Designing a minibinder for a Panacea domain-containing protein

This site on a Panacea domain-containing protein from Enterococcus poses a problem of mixed chemistry. It is mostly loop, with aromatic and aliphatic side chains interspersed among acidic ones. A binder has to cover the nonpolar groups while leaving nearby charges and backbone groups with water or a polar partner.

Target sequence: MARAIDVANFIVTEGIDKGLDINNLKLQKLLYYSEVDSLLSRRRKSLFEDDIEKWKLGPVVPSVYHEFKNYGPNPITETVITIDFENLDDPWDFDFEEFNPDSLTIDEKKCINRVLDKLGNKNPFYLVDKTHAEDLWKKDKDRIKLGEKHLSYDRKEMIEFFESRAGY

Starting binder, 83 residues: SIREMKRAMRRYLRIFAEFKKELKEFDVSSSQEREFVKLAKEFILQIYFLQINIGNIKALEKAEFYLDKMEDLLEEIREENLQ

Here is the predicted structure of the unmutated complex.
């Protein structure tokens, strides 16, 4: 089981290596479809347990969204480092974490790379429209438009929807 | 730019980690350790401010200042350990 931030950092790394422009909006859709790929290809096993929320422009993983927020609409150019500020008073216990690709298994990387191969060249708004067409999002359209907070995708509903379509 | 600010912060964090690693290799007086800890706390506070607002140029400048002070202290310690 990965953390969504590690999946995101891998998407950024692979995207740069492949010459893809990936901004925060596009990153969120690629995270969502990476979870979908895992559920379909890994016997309903999640790639990450972080919440996926229903926002006006489609699925968002808030834990990742906030880490890349400072890029605005611009392409992401570097992975995010993780810093633990729980103990500001002990410099010896202060540490930070740079992205390590070995935090992901080979099977997890395969899920992500399938998504990048299929969707990585798509325009961010193409991906938004794709998610808006899914009943998973569409059924809650009015609640989303009214600004209901913390409205999440349910993994069981995702499994049912995408298995019935035999793909994404 | 945000990219430049993030790159600078990442560089400063790596330098700070190397200072801590190097300090463990030396004989350090209690007063030297207390001074390092004092400077390190100020550095970490500036890193915290950068995490809140990466555009905070003053916090980045202060982080560099405290790194420079820690390096000055380490140079002093290095010289004493050669004697």
């Amino acid at each position: 089981m990965a953390r969504a931030i590690d999946v995101a950092n891998f998407i950024v790394t692979e995207g740069i290596d492949k010459g893809l422009d990936i901004n925060n909006l596009k990153l969120q859709k690629l995270l969502y479809y990476s979870e979908v790929d895992s559920l379909l290809s890994r016997r309903r096993k999640s790639l990450f347990e972080d919440d996926i929320e229903k926002w006006k422009l489609g699925p968002v993983v808030p834990s990742v969204y906030h880490e890349f927020k400072n890029y605005g609409p611009n392409p992401i150019t570097e992975t995010v480092i993780t810093i633990d500020f729980e103990n500001l008073d002990d410099p010896w216990d202060f540490d930070f974490e740079e992205f390590n690709p070995d935090s992901l298994t080979i099977d997890e990387k395969k899920c992500i790379n399938r998504v990048l191969d299929k969707l990585g060249n798509k325009n961010p708004f193409y991906l938004v429209d794709k998610t808006h067409a899914e009943d998973l999002w569409k059924k809650d359209k009015d609640r989303i438009k009214l600004g209901e907070k913390h409205l999440s995708y349910d993994r069981k509903e995702m499994i049912e929807f995408f298995e019935s379509r035999a793909g994404y | 730019s945000i990219r430049e600010m993030k790159r600078a912060m990442r560089r400063y964090l790596r330098i700070f980690a190397e200072f801590k690693k190097e300090l463990k290799e030396f004989d350090v007086s209690s007063s030297q350790e207390r001074e390092f800890v004092k400077l390190a706390k100020e550095f970490i506070l500036q890193i915290y401010f950068l995490q809140i607002n990466i555009g905070n140029i003053k916090a980045l400048e202060k982080a560099e200042f405290y790194l420079d002070k820690m390096e000055d202290l380490l140079e002093e310690i290095r010289e004493e350990n050669l004697q």

Every structure and every change in binding here is computed, not measured.

In the starting model, binder helix 1 runs from target N70, past E78 and E98, to W92. Binder helix 2 lies against the target stretch from I83 to F94. Each design is made from the current lead and compared with it, beginning with the starting binder.

1. Given K6I, the model expects improved binding. In helix 1, binder K6 only grazes target E67 and Y71, whereas isoleucine rests against target Y71 and E78. A branched hydrocarbon probably suits the tyrosine ring better than a flexible, charged chain does. Nearby, binder R3 trades its contact with target T77 for a salt bridge to E78, which may also contribute. K6I is carried forward.

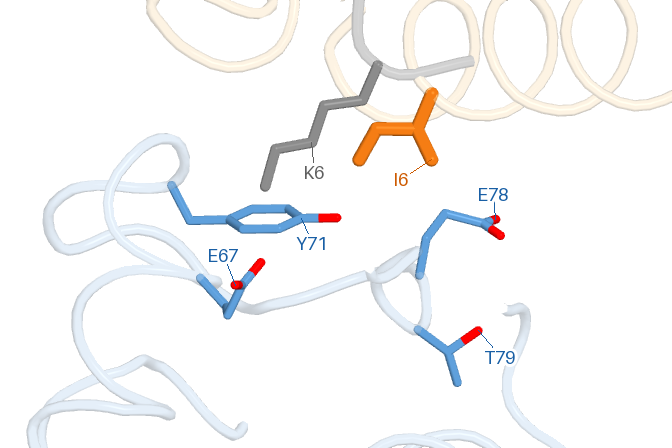
K6I near target E67, Y71, E78 and T79, with the old side chain gray, the new one orange and target residues blue. These views use one predicted model apiece and draw its polar contacts as dashes; the text counts only contacts that most of the models share.

2. All told, the R3Y variant is predicted to bind the target more strongly. Binder position 3 gives up its packing and salt bridge with target E78. The tyrosine instead lies against target Y71 and T77 and hydrogen-bonds to the backbone of P75. A ring with a polar tip seems worth more here than an ion pair. R3Y joins K6I in the current lead.

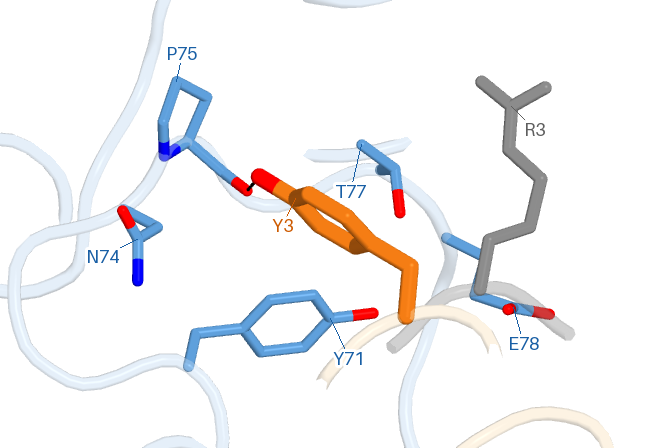
R3Y with target Y71, N74, P75, T77 and E78.

3. In the F16N/V37P variant, predicted recognition of the target is far poorer than in the current lead. Binder F16 normally meets target F94, and binder V37 meets target P91, but the variant cannot be placed reliably. Asparagine removes an aromatic surface and proline may distort helix 2, so either edit could be responsible. Neither is kept.

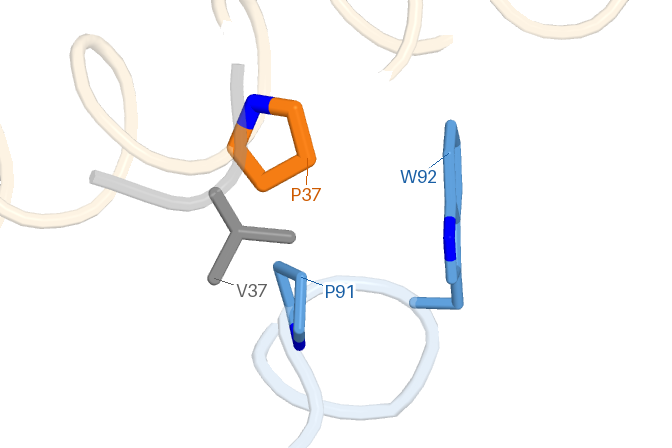
V37P with target P91 and W92.

4. If the binder takes on Y3Q, its engagement with the target is expected to be impaired. Glutamine still reaches target T77 but loses the contact with Y71 and the hydrogen bond to the P75 backbone. Binder R7 settles against target E78, apparently without making up the difference. This suggests that a polar group cannot stand in for the ring, and binder Y3 stays.

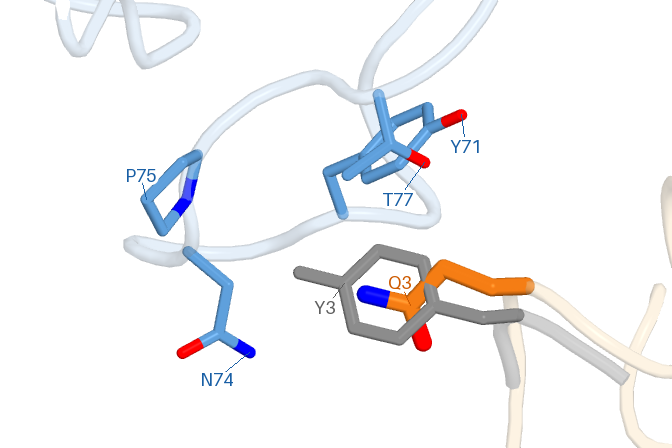
Y3Q with target Y71, N74, P75 and T77.

5. With L13A, predicted binding weakens sharply. Binder L13, midway along helix 1, fits among target I81, F94 and F96, while alanine reaches only F96. The short side chain probably leaves this hydrophobic cluster underfilled, despite a new contact between binder I44 and target L88. The leucine stays.

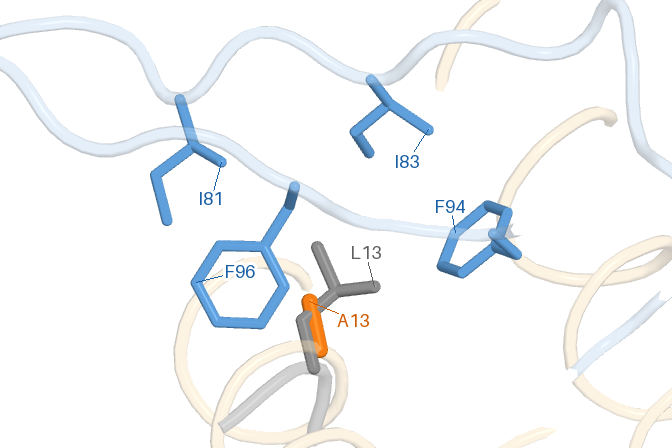
L13A with target I81, I83, F94 and F96.

6. The takeaway for K41A is that modelled binding deteriorates greatly. In helix 2, binder K41 lies along target D89 and P91. Alanine may be too short to support that part of the loop, although the variant has no dependable bound arrangement in which to check this. The edit is dropped.

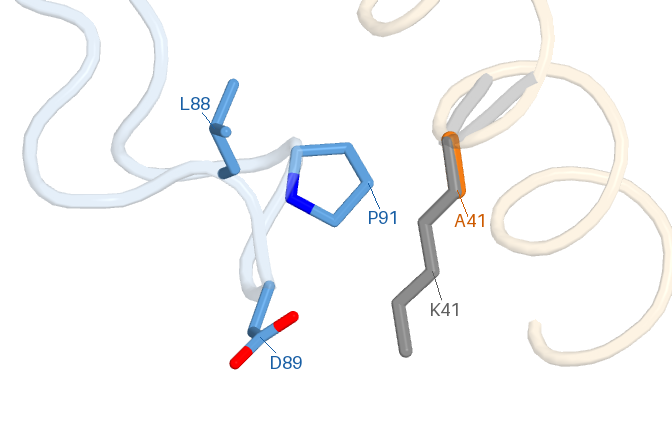
K41A laid onto the earlier design's pose, with target L88, D89 and P91.

7. Given M9L, the model expects essentially unaltered binding. Neither methionine nor leucine at this helix 1 position keeps a consistent contact with the target, so exchanging one nonpolar chain for another plausibly matters little. The current lead retains M9.

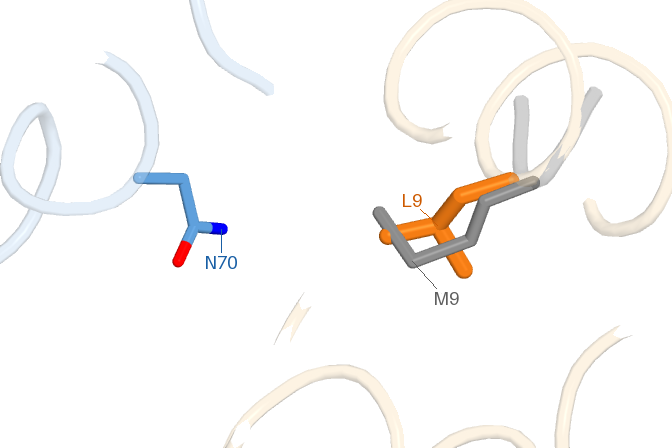
M9L with target N70.

8. All told, the L13H variant is predicted to bind much more weakly. Histidine touches target I83 and F96 but loses the leucine's contacts with target I81 and F94. A flat, polar ring probably fits poorly in this oily cluster. Taken with L13A, the result suggests that the position needs both bulk and nonpolar character. Binder L13 remains.

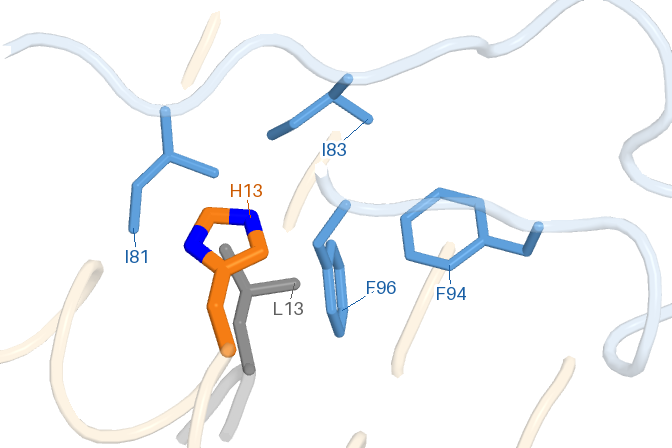
L13H with target I81, I83, F94 and F96.

9. In the K20L variant, computed recognition of the target falls far below that of the current lead. Binder K20 lies against target W92 and hydrogen-bonds to the backbone of P91 and F94. Leucine preserves the tryptophan contact but has no side-chain donor for backbone carbonyls. That loss is the likely cause, and an added contact between binder I44 and target F85 does not rescue the design. The lysine is retained.

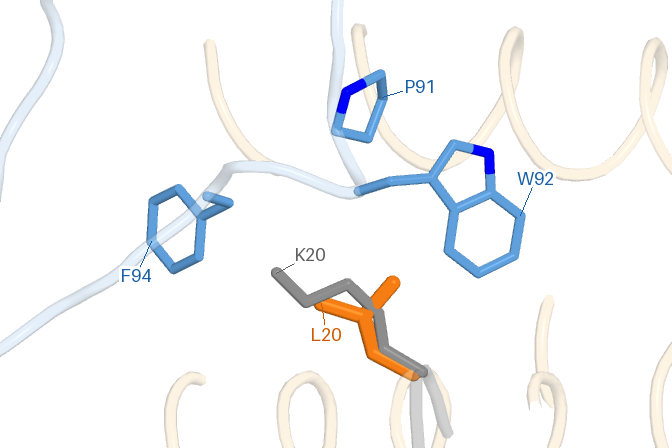
K20L with target P91, W92 and F94.

10. If the binder takes on I2V/Y48L, the model anticipates impaired engagement. Binder I2 sits against target Y71 and N74, whereas the shorter valine only brushes target N70 and N74. In helix 2, binder position 48 still meets target F85, now without an aromatic ring. Either loss of bulk could matter, and both edits are set aside.

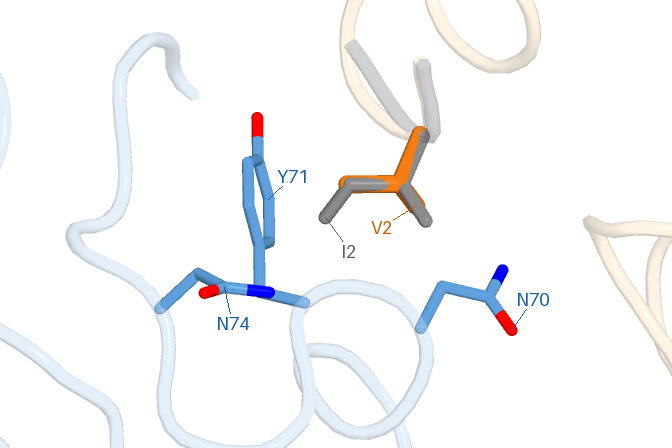
I2V with target N70, Y71 and N74.

11. With R14Y/A17G, modelled binding weakens. Binder R14 forms a salt bridge with target E98, while tyrosine merely skims target F96. Glycine removes the contact between binder A17 and target F96 and may also loosen helix 1. The effects of lost charge and lost packing cannot be separated, and the current lead stands.

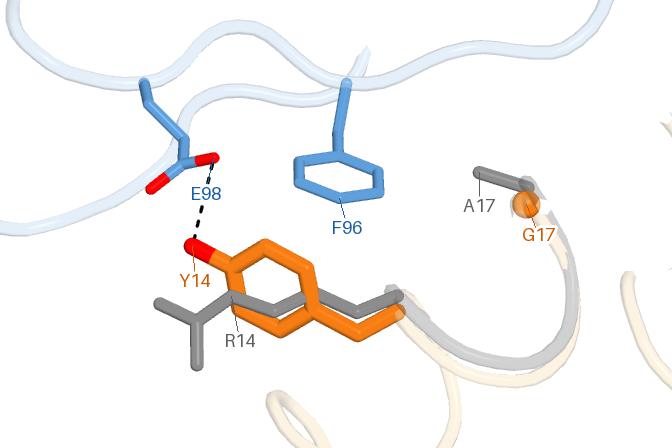
R14Y/A17G with target F96 and E98.

12. For I2V/K20R, the takeaway is that predicted binding deteriorates. Arginine reproduces the lysine's contact with target W92 and its hydrogen bonds to the P91 and F94 backbone. Valine again loses the packing against target Y71 and N74. This points toward I2V, but that edit is not tested alone, and arginine may carry its own cost. Neither is adopted.

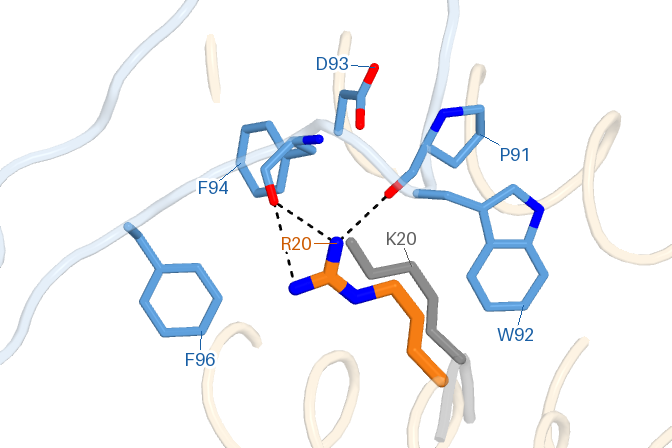
K20R with target P91, W92, D93, F94 and F96.

13. Given R14K, binding is expected to stay about the same. Lysine maintains the salt bridge to target E98 and also leans on target F96. Either long, positively charged side chain appears to serve at this position. The current lead keeps R14.

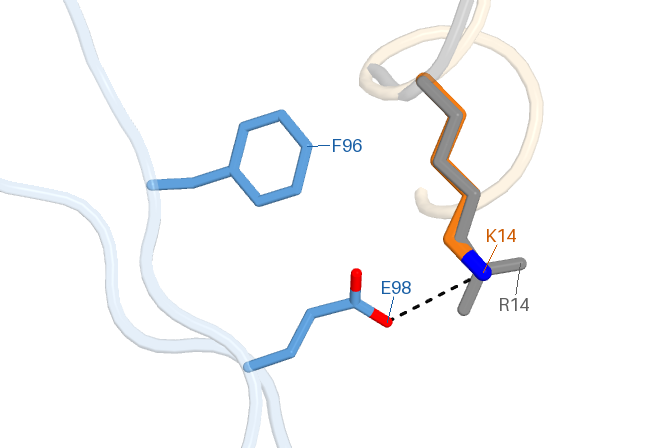
R14K with target F96 and E98.

14. All told, the R10E/I44F variant binds far more weakly in the prediction. Binder R10 forms salt bridges with target E78 and E98, hydrogen-bonds to the T79 backbone and touches I81. Binder I44 nestles against target P91 and F94. The variant's position on the target is uncertain, so its contacts offer no explanation. Glutamate may repel the target's acids, and phenylalanine may crowd the loop. Both edits are discarded.

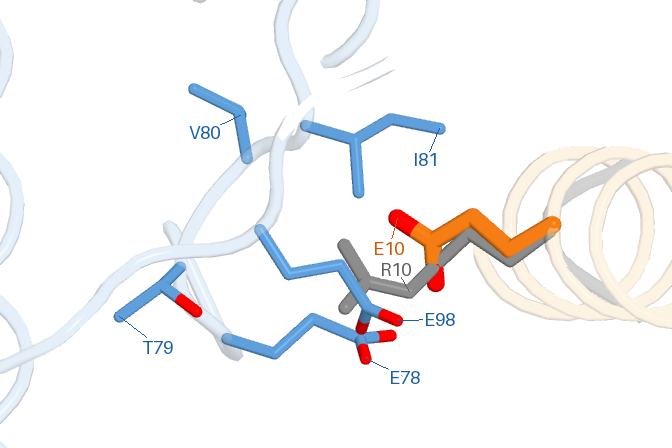
R10E laid onto the earlier design's pose, with target E78, T79, I81 and E98.

15. In the K41Q variant, predicted recognition roughly equals that of the current lead. Glutamine preserves the contacts with target D89 and P91 and adds a hydrogen bond to the D89 backbone, while binder I44 picks up target L88. Set beside K41A, this suggests that reach matters more here than positive charge. Binder K41 is retained.

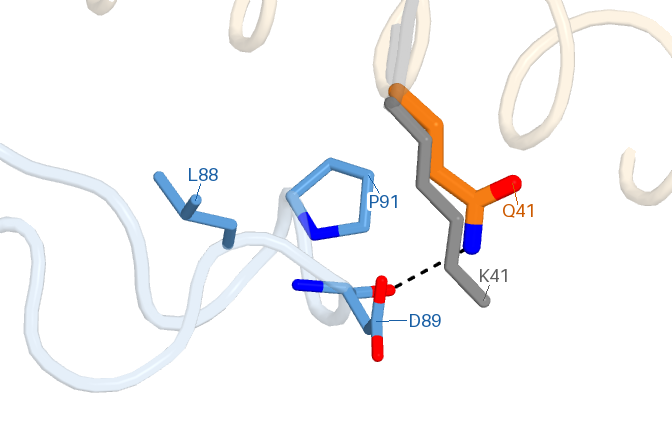
K41Q with target L88, D89 and P91.

16. If the binder takes on A17R/L23M, its engagement is predicted to be enhanced. Binder A17 touches only target F96. Arginine keeps that contact, hydrogen-bonds to the same residue's backbone and forms salt bridges with target D95 and E98. Methionine at binder position 23 meets target W92 as leucine does, and binder V37 now reaches that ring too. Placing a cation between the target's acids is a plausible source of the gain, though neither edit is isolated. Both enter the current lead.

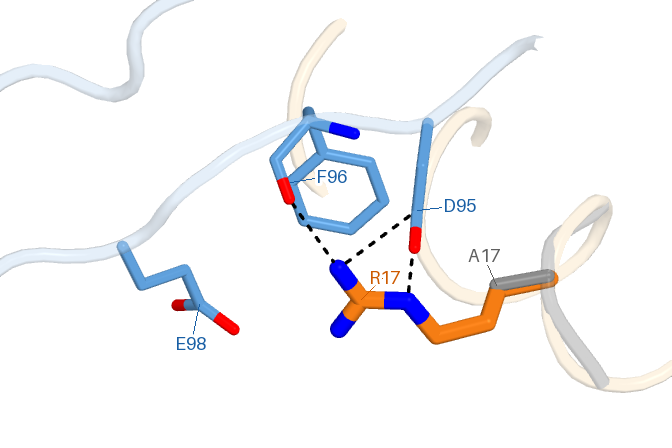
A17R with target D95, F96 and E98.

17. With I47A, computed binding weakens severely. In helix 2, binder I47 presses against target F85, and with alanine the model finds no convincing placement for the binder. The branched side chain may be needed to cover the ring, to support the binder's own fold, or both. The isoleucine stays.

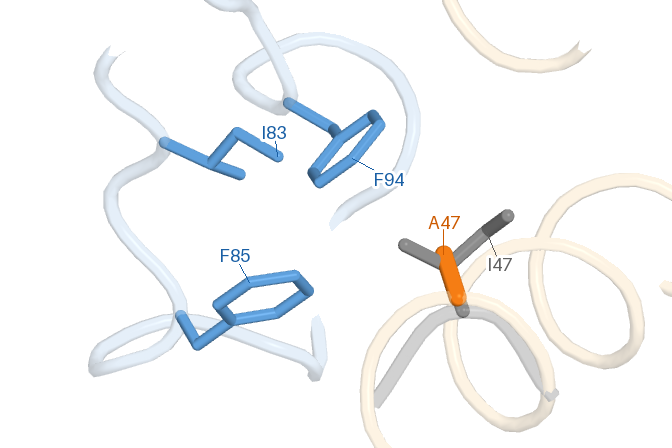
I47A with target I83, F85 and F94.

The best design overall is design 16, which carries R3Y/K6I/A17R/L23M. It is predicted to bind far better than the starting binder, and its interface is modelled with confidence.

Final sequence: SIYEMIRAMRRYLRIFREFKKEMKEFDVSSSQEREFVKLAKEFILQIYFLQINIGNIKALEKAEFYLDKMEDLLEEIREENLQ

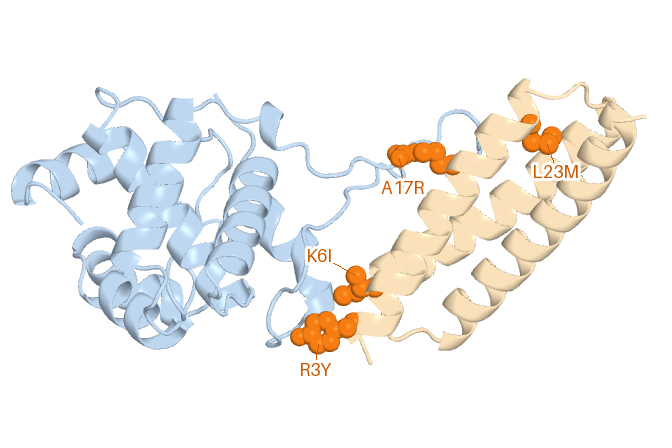
The whole final complex, with the target pale blue, the binder pale orange and the side chains that differ from the start as orange spheres.

The predictions favor a binder that fills this target's nonpolar patches and reaches its acids and loop backbone with long hydrogen-bond donors. Around target Y71, they favor tyrosine at binder position 3, isoleucine at 6 and probably isoleucine at 2. Binder position 13 calls for a bulky nonpolar residue such as leucine against target F94 and F96, and binder position 47 for one such as isoleucine against target F85. Binder F16, M23, V37 and I44 cover the target's P91, W92 and F94, although their individual contributions are unresolved.

Among the polar contacts, the favored arrangement sets positive side chains at binder positions 10, 14 and 17 opposite the acidic patch of target E78, D95 and E98. Arginine and lysine serve about equally at binder position 14. Binder position 20 appears to need a donor that reaches the target backbone, as lysine does, while position 41 accepts lysine or glutamine.

The predictions argue against alanine at binder positions 13, 41 and 47, histidine at 13, leucine at 20 and glutamine at 3. On the weaker evidence of paired edits, they also discourage an acid at binder position 10 and proline or glycine within the contacting helices.